# Side-chain swaps in a minibinder against UPF0336 protein OG216_41295

The target was UPF0336 protein OG216_41295.

Target sequence: MALNPRCVGTKYPPAHPYPVESETIRRFAEAVGDPAPVYTDPEAARALGHPAVLAPPTFSFVVVARAMHEVFDYEEIGFDPTYIVHGNQRFDYTRPIQAGDRLVTTVEITGARTLRGRDVLSLRADLADSDGGHVVTTHMTFVAMNAVNAVNASPTNAVEGGGSDGDRR

Starting binder sequence: PPPRRRRPAVANIEDGEVTRIDILDSEIDGDRVTVTFEYEGETYTVRFTYEGDENGIRIEIDAEDQPYPYNLNFFVFPAD

Backbone model:
């Protein structure tokens, strides 16, 4: 399988709308251990001016993951996601995700390169509400490590994991 | 005493399921977070930076030569 750099700029059809349910938000918050009442208690959310419970900021990845897995299945991309370094994630919100949203995810390939035998794929996922209003953009970079061979054979060279050199401090 | 720092979390996100991964060790230095955990018999050490602003957050991950499955995700949340 070889990464196909001609896939850069490809936009995939919108995924089926993802219905954001308060129970899914609650399970996410509980699993990651975030105790904030705004994620589970409608009264707490209303007290802060929100009509429904909010999803934690990183919840957008739960929505995107389904669409992303579908993109990885496109054979023409040639990317093996079995073992990766997740170089970075960036979430640029217009507004928080909330229970009751029906989010439509559109994925675009923004980068595809092979560096010293490691495939690097960059994606952009735009999440929009049912009216087409922008909610959040997620940027992701993945490095395929051929992890089955690399993990079990010998110490491997790292690829740049996607952090910038100048981490903000 | 001052409020506790945020606590890190690691979770498996797969097909709409979110499962917590227990952290063996963590360090937080400003906005840089280091977590050590076990997953499927392997030990991982992952460093990341977590930044938030009014309408966005940024998570930048530096896994230091150690690949991990793409379904693992890293978070920082307020301490209880």
């Amino acid at each position: 399988m070889a990464l196909n750099p001609r896939c850069v700029g490809t936009k995939y059809p919108p995924a089926h709308p993802y219905p954001v349910e308060s129970e899914t938000i609650r399970r996410f918050a509980e699993a990651v251990g975030d105790p904030a009442p705004v994620y589970t208690d409608p009264e707490a959310a209303r007290a802060l001016g929100h009509p429904a419970v909010l999803a934690p900021p990183t919840f957008s990845f739960v929505v995107v993951a389904r669409a992303m897995h579908e993109v990885f299945d496109y054979e023409e991309i040639g990317f093996d996601p079995t073992y990766i370094v997740h170089g970075n994630q960036r979430f640029d919100y217009t507004r928080p995700i909330q229970a009751g949203d029906r989010l439509v995810t559109t994925v675009e390939i923004t980068g595809a390169r092979t560096l010293r035998g490691r495939d690097v794929l960059s994606l952009r996922a735009d999440l929009a509400d049912s009216d087409g209003g922008h909610v959040v953009t997620t940027h992701m970079t993945f490095v395929a490590m051929n992890a089955v061979n690399a993990v079990n054979a010998s110490p491997t060279n790292a690829v740049e994991g996607g952090g910038s050199d100048g981490d903000r401090r | 005493p001052p409020p506790r720092r945020r606590r890190p979390a690691v979770a498996n996100i797969e097909d709409g399921e979110v499962t917590r991964i227990d952290i063996l060790d963590s360090e937080i230095d400003g906005d840089r977070v280091t977590v050590t955990f076990e997953y499927e018999g392997e030990t991982y050490t992952v460093r990341f930076t977590y930044e938030g602003d009014e309408n966005g957050i940024r998570i930048e991950i530096d896994a230091e030569d150690q690949p991990y499955p793409y379904n693992l995700n890293f978070f920082v949340f307020p301490a209880d």

All structures and binding outcomes here were computed predictions, and none was measured in an experiment.

## The paired strand and its flanking contacts

The first candidate changed the binder from R to F at position 58 and F to V at position 77. R58 had rested against the target's like-charged R90, and F77 against its V32 and D34. Predicted affinity increased over the starting design, and this candidate became the baseline, the design on which further swaps were made. F58 packed against target N88 and R90, while V77 kept the old partners. Relief of charge repulsion was a plausible cause, though neither swap was tested alone.

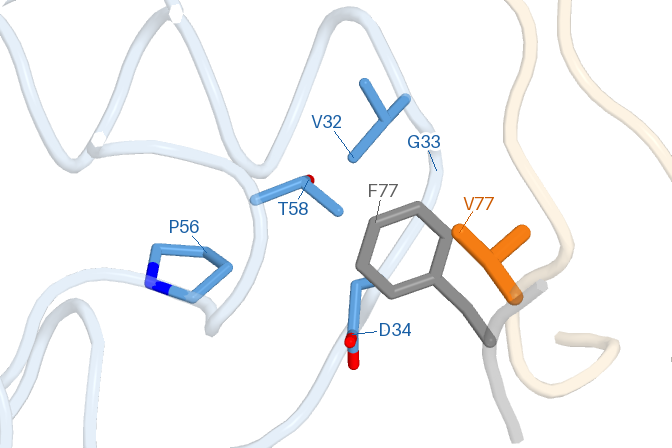
F to V at position 77 near target V32, G33 and D34, with the old side chain gray, the new one orange and target residues blue. Dashes in these pictures mark polar contacts in a single prediction; a bond that most other predictions lack is treated as absent in the text.

Next came I to V at position 59 and Y to L at position 70. I59 had made a backbone hydrogen bond with target Q89, and Y70 had touched target H69, F72, I84 and F142. The modeled complex suggested no real change in binding, so the baseline stayed. V59 kept the backbone bond and L70 much of the hydrophobic packing, which probably made both tolerable.

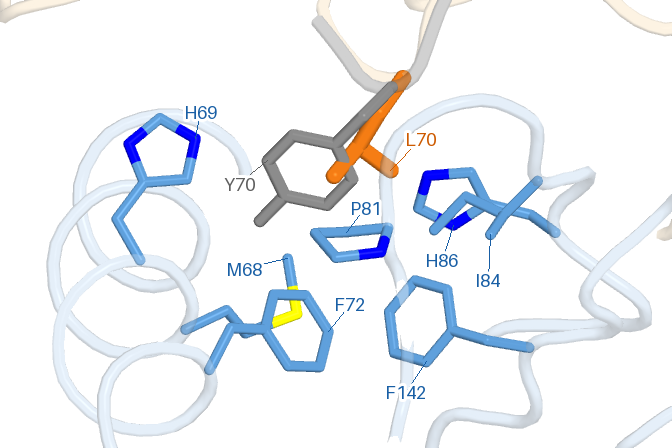
Y to L at position 70, among target H69, F72, I84, H86 and F142.

Another candidate combined Y to F at position 68 with V to E at position 77. Y68 had touched target V85 and hydrogen-bonded to the backbone of I84 and H86; V77 lay against target V32 and D34. Predicted binding went down against the baseline. F68 lost those hydrogen bonds, and E77 left V32 and put a negative charge beside D34. Either could have accounted for the decline.

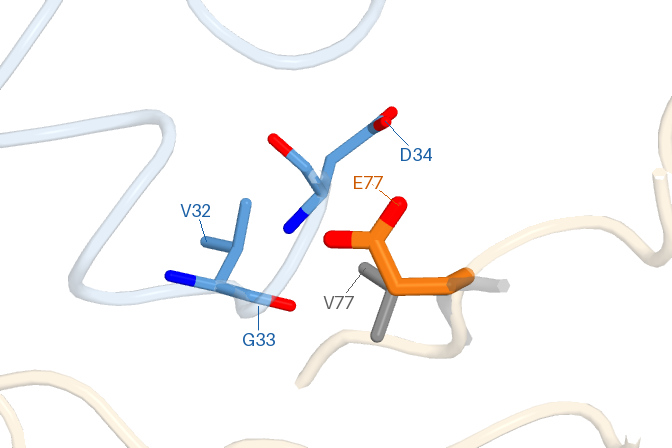
V to E at position 77, beside target V32, G33 and D34.

## The loops and the rim

G to F at position 16 replaced a binder loop glycine that only grazed target T24 and V62. With this swap, the binder was predicted to hold the target far less firmly. No reliable placement emerged, so new contacts could not be read. The loop may have lacked room for a ring, or needed a backbone shape that glycine adopts most easily.

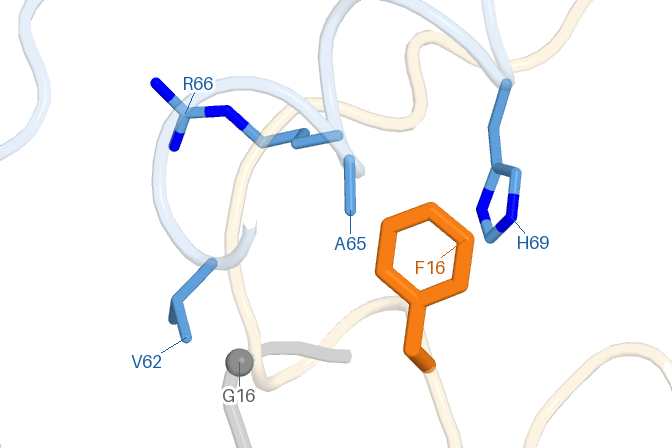
G to F at position 16, laid onto the baseline's pose near target V62, A65, R66 and H69.

E to V at position 14 and F to V at position 74 altered binder strand residues with no consistent target contact. The candidate behaved in the model as the baseline's equal and was not kept. Neither valine engaged the target, suggesting that both positions lay outside the working interface.

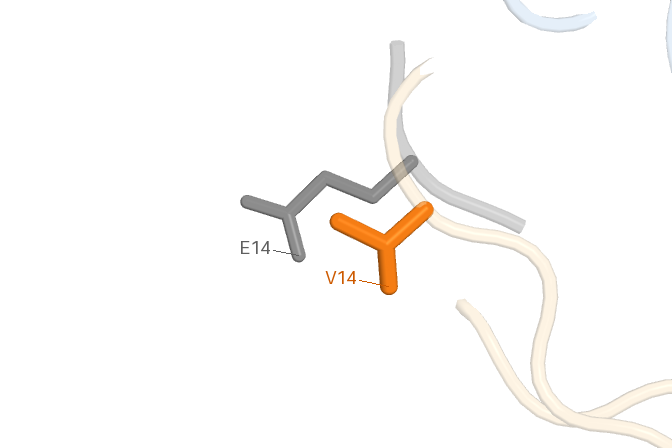
E to V at position 14, with no target residue near enough to draw.

Y to L at position 70 was then tried alone, replacing the ring that touched target H69, F72, I84 and F142. Predicted affinity was maintained, and the baseline stayed. L70 lay against target I84, H86 and F142, so an aliphatic side chain apparently served about as well as an aromatic one.

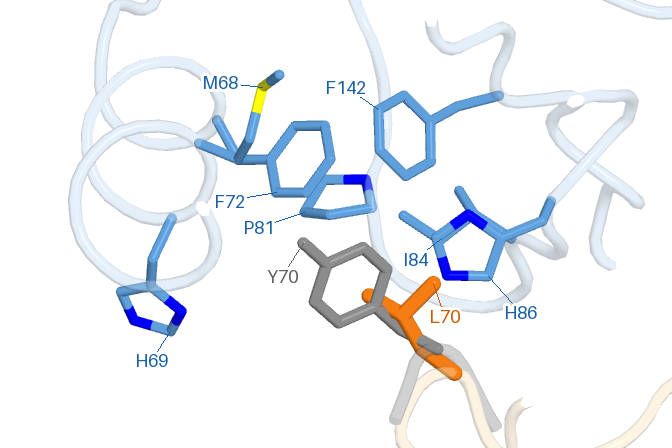
Y to L at position 70, with target F72, I84, H86 and F142.

## The strand contact at target F91

One candidate paired R to N at position 7 with I to D at position 57. R7 had hydrogen-bonded to the backbone of target G33. I57 had nestled against target P57, T58 and F91 while pairing with the F91 backbone. The modeled complex suggested looser binding than the baseline's. N7 lost contact, D57 only brushed the target, and the binder shifted. A charge is costly to bury among nonpolar groups, making D57 the likelier cause, although it was not isolated.

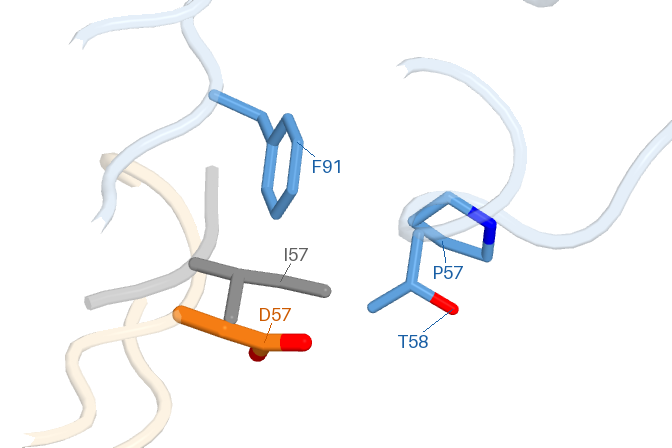
I to D at position 57, beside target P57, T58 and F91.

I to A at position 57 came with Y to F at position 68, altering the binder residues that met target P57, T58 and F91, and target I84 through H86, respectively. Computed binding fell below the baseline. A57 still paired with and touched F91 but no longer reached P57 or T58, and F68 again lost the tyrosine's hydrogen bonds. Thinner packing, the missing hydroxyl or both could have been responsible.

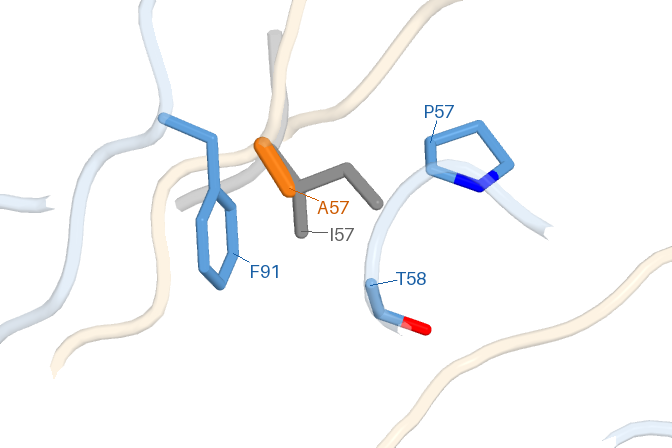
I to A at position 57, facing target P57, T58 and F91.

## Binder loops and the contact at target D34

G to Y at position 16 returned to the glycine that skimmed target T24 and V62. The binder was predicted to grip the target much less firmly than the baseline did. As with phenylalanine, no trustworthy complex resulted, so adding a hydroxyl to the ring apparently solved nothing.

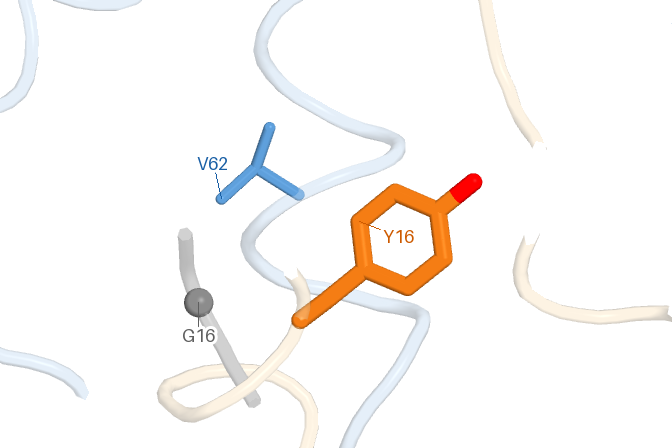
G to Y at position 16, laid onto the baseline's pose beside target V62.

The next candidate carried D to S at position 62 and V to L at position 77. D62 had no lasting partner, whereas V77 touched target V32 and D34. It behaved in the model as a compromised binder. S62 stayed free of the target, L77 touched V32 and G33, and both L77 and binder P78 lost contact with D34. Leucine may have fitted less neatly than the compact, strand-favoring valine, but an effect of S62 could not be excluded.

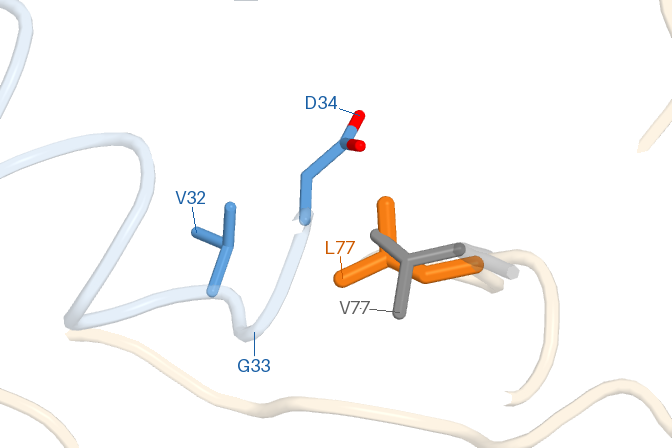
V to L at position 77, against target V32, G33 and D34.

G to A at position 16 added just a methyl group to the residue near target T24 and V62. Predicted affinity decreased relative to the baseline, though less than with the rings. A16 touched target Y18, while binder V77 lost target D34. Since every replacement here was unfavorable, glycine's small size or backbone freedom probably mattered.

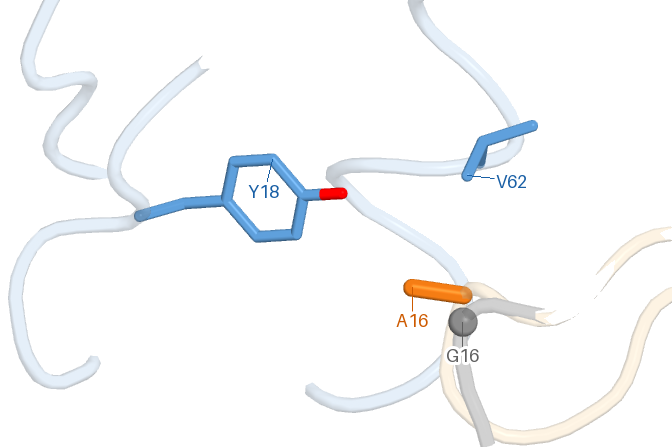
G to A at position 16, near target Y18 and V62.

D to N at position 62 removed the charge from a binder loop residue without a stable target contact. The modeled complex suggested unchanged binding, and the swap was not kept. N62 found no partner either. A salt bridge between binder D65 and target R118 vanished, as it had in other neutral candidates, so it probably contributed little.

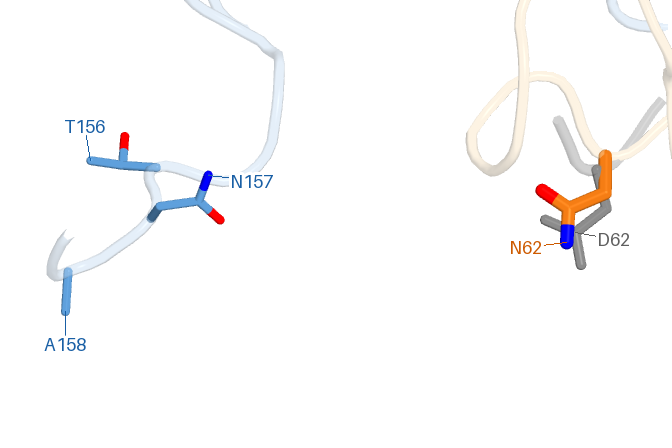
D to N at position 62, with target T156, N157 and A158.

## The target's helices and the strand beside them

R to S at position 7 was combined with N to W at position 73. R7 had bonded to the backbone of target G33, and N73 had touched target F61. Predicted binding was flat, leaving the baseline in place. S7 lost contact, while W73 spread across target F61, M68 and H86. A gain may have offset a loss, or neither swap mattered much.

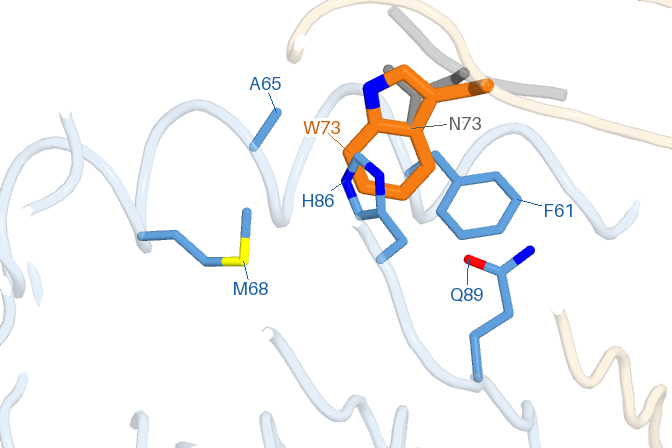
N to W at position 73, among target F61, M68, H86 and Q89.

F to E at position 58 replaced the ring lying on target N88 and R90. With it, the binder was predicted to hold the target more firmly, and this became the baseline. E58 hydrogen-bonded to N88 and still touched R90, while binder E64 replaced D65 as the partner of target R118. An acid plausibly suited this polar, positive patch better than a ring, although no salt bridge with R90 appeared.

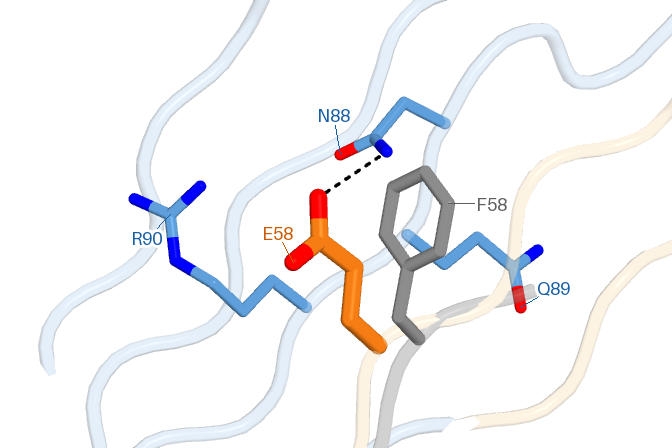
F to E at position 58, alongside target N88, Q89 and R90.

R to A at position 20 shortened a binder side chain that rested on target A31. The candidate behaved in the model as an improved binder and was carried forward. A20 still touched A31, and the bridge from binder E64 to target R118 disappeared, so the contacts did not explain the gain. Perhaps a small nonpolar group simply sat more easily against alanine.

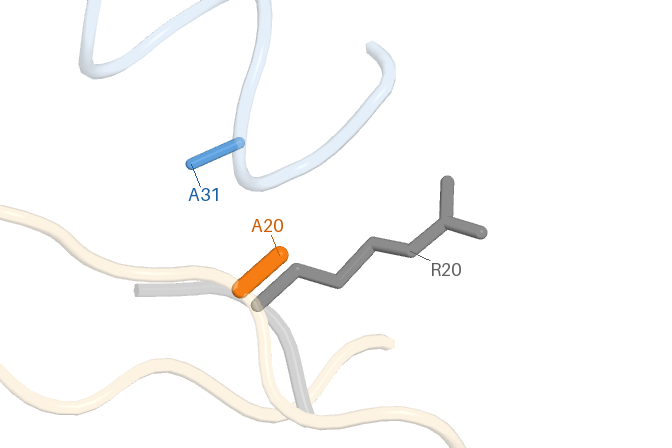
R to A at position 20, opposite target A31.

Then came I to F at position 13 and P to L at position 67. I13 had touched target F61 and V62, and P67 target Y83 and V85. Predicted affinity increased, and both swaps entered the baseline. F13 met target F28 and F61, while L67 made no regular contact. The binder shifted: its Y70 reached target Y83 and V85, its I61 traded a hydrogen bond with target G87 for one with N88, and its E58 lost the N88 bond. Aromatic packing or the rearranged loop could have helped, but the swaps were not separated.

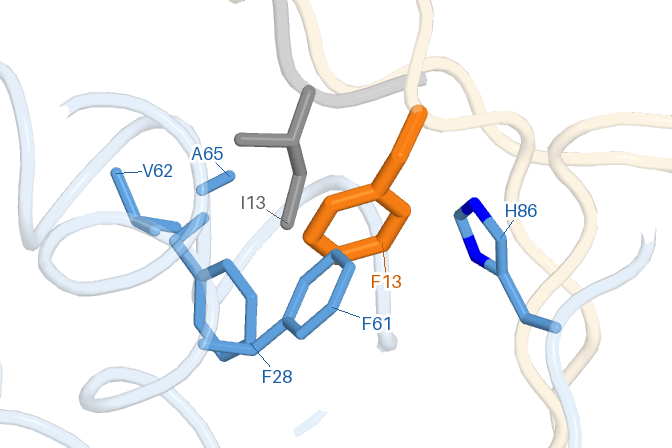
I to F at position 13, near target F28, F61 and V62.

## Polar contacts around target I84 and H86

N to H at position 71 changed a binder loop residue whose backbone paired with that of target I84. The modeled complex suggested much looser binding than the baseline's. H71 did not engage the target, binder Y70 left target Y83 and V85, and binder I61 lost its bond to target N88. Because the I84 bond had involved only backbone atoms, asparagine probably acted by supporting the loop's shape.

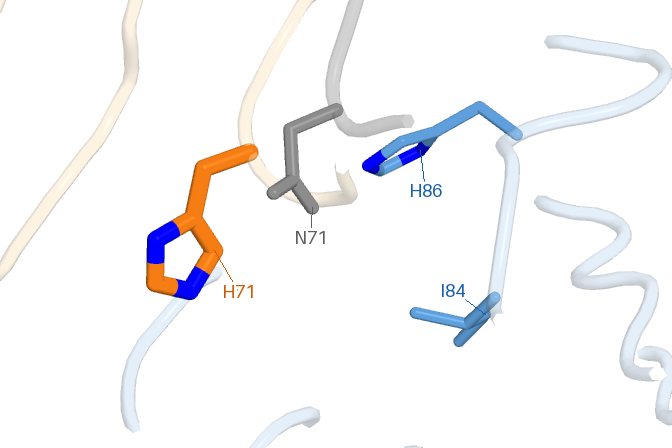
N to H at position 71, beside target I84 and H86.

Y to R at position 68 was paired with N to M at position 73. Y68 had touched target V85 and bonded to the H86 backbone; N73 had touched target F61 and hydrogen-bonded to H86 and Q89. Predicted binding dropped far below the baseline. In a shifted complex, R68 kept V85 and paired with the backbone of target I84, and M73 lay against target F28 and F61. New contacts, including a salt bridge from binder E17 to target R27, apparently could not replace the lost bonds to H86 and Q89, though each swap's share remained unknown.

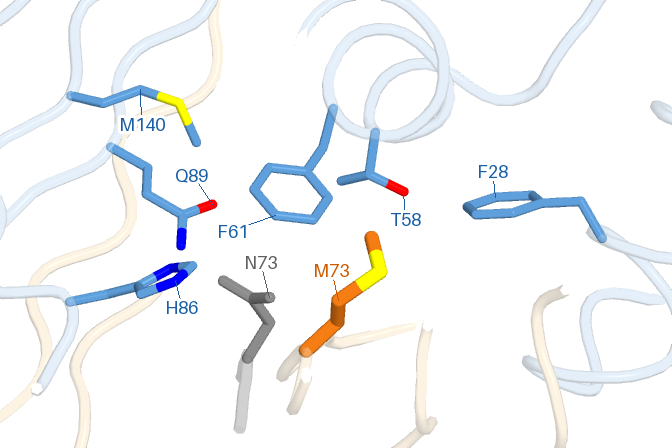
N to M at position 73, among target F28, F61, H86 and Q89.

## The whole interface

The best design carried I to F at position 13, R to A at position 20, R to E at position 58, P to L at position 67 and F to V at position 77. Its interface was modeled with confidence, and its predicted binding was far better than the starting design's.

Final binder sequence: PPPRRRRPAVANFEDGEVTAIDILDSEIDGDRVTVTFEYEGETYTVRFTYEGDENGIEIEIDAEDQLYPYNLNFFVVPAD

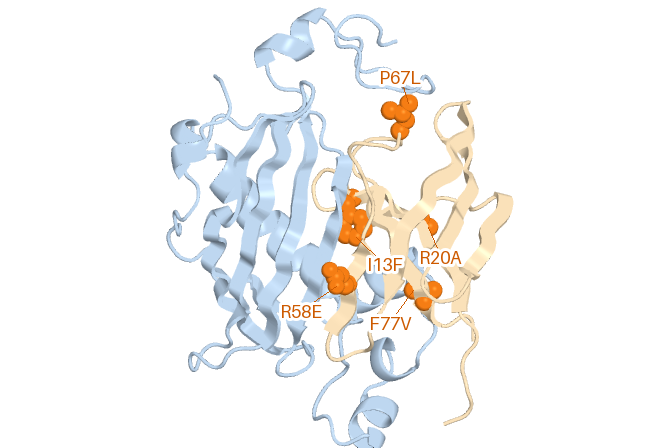
The final complex, with the target pale blue, the binder pale orange and side chains that differ from the start as orange spheres.

The predictions favored a binder whose N55, I57 and I59 paired backbones with target Y93, F91 and Q89. Along that stretch, they favored a sizeable hydrophobic side chain at position 57 and glutamate at 58, facing target R90. Across the target's helices and adjoining loop, the best combination had an aromatic ring at binder position 13, alanine at 20 and valine at 77. Near target I84 through Q89, it retained the hydrogen bonds of binder Y68, N71 and N73, while position 70 had earlier accepted leucine as well as tyrosine.

Single swaps gave the clearest support for binder G16, A20, E58 and N71, and warned against enlarging position 16 or putting histidine at 71. Paired swaps argued more tentatively against aspartate or alanine at 57, arginine at 58, replacing Y68, methionine at 73, and glutamate or leucine at 77.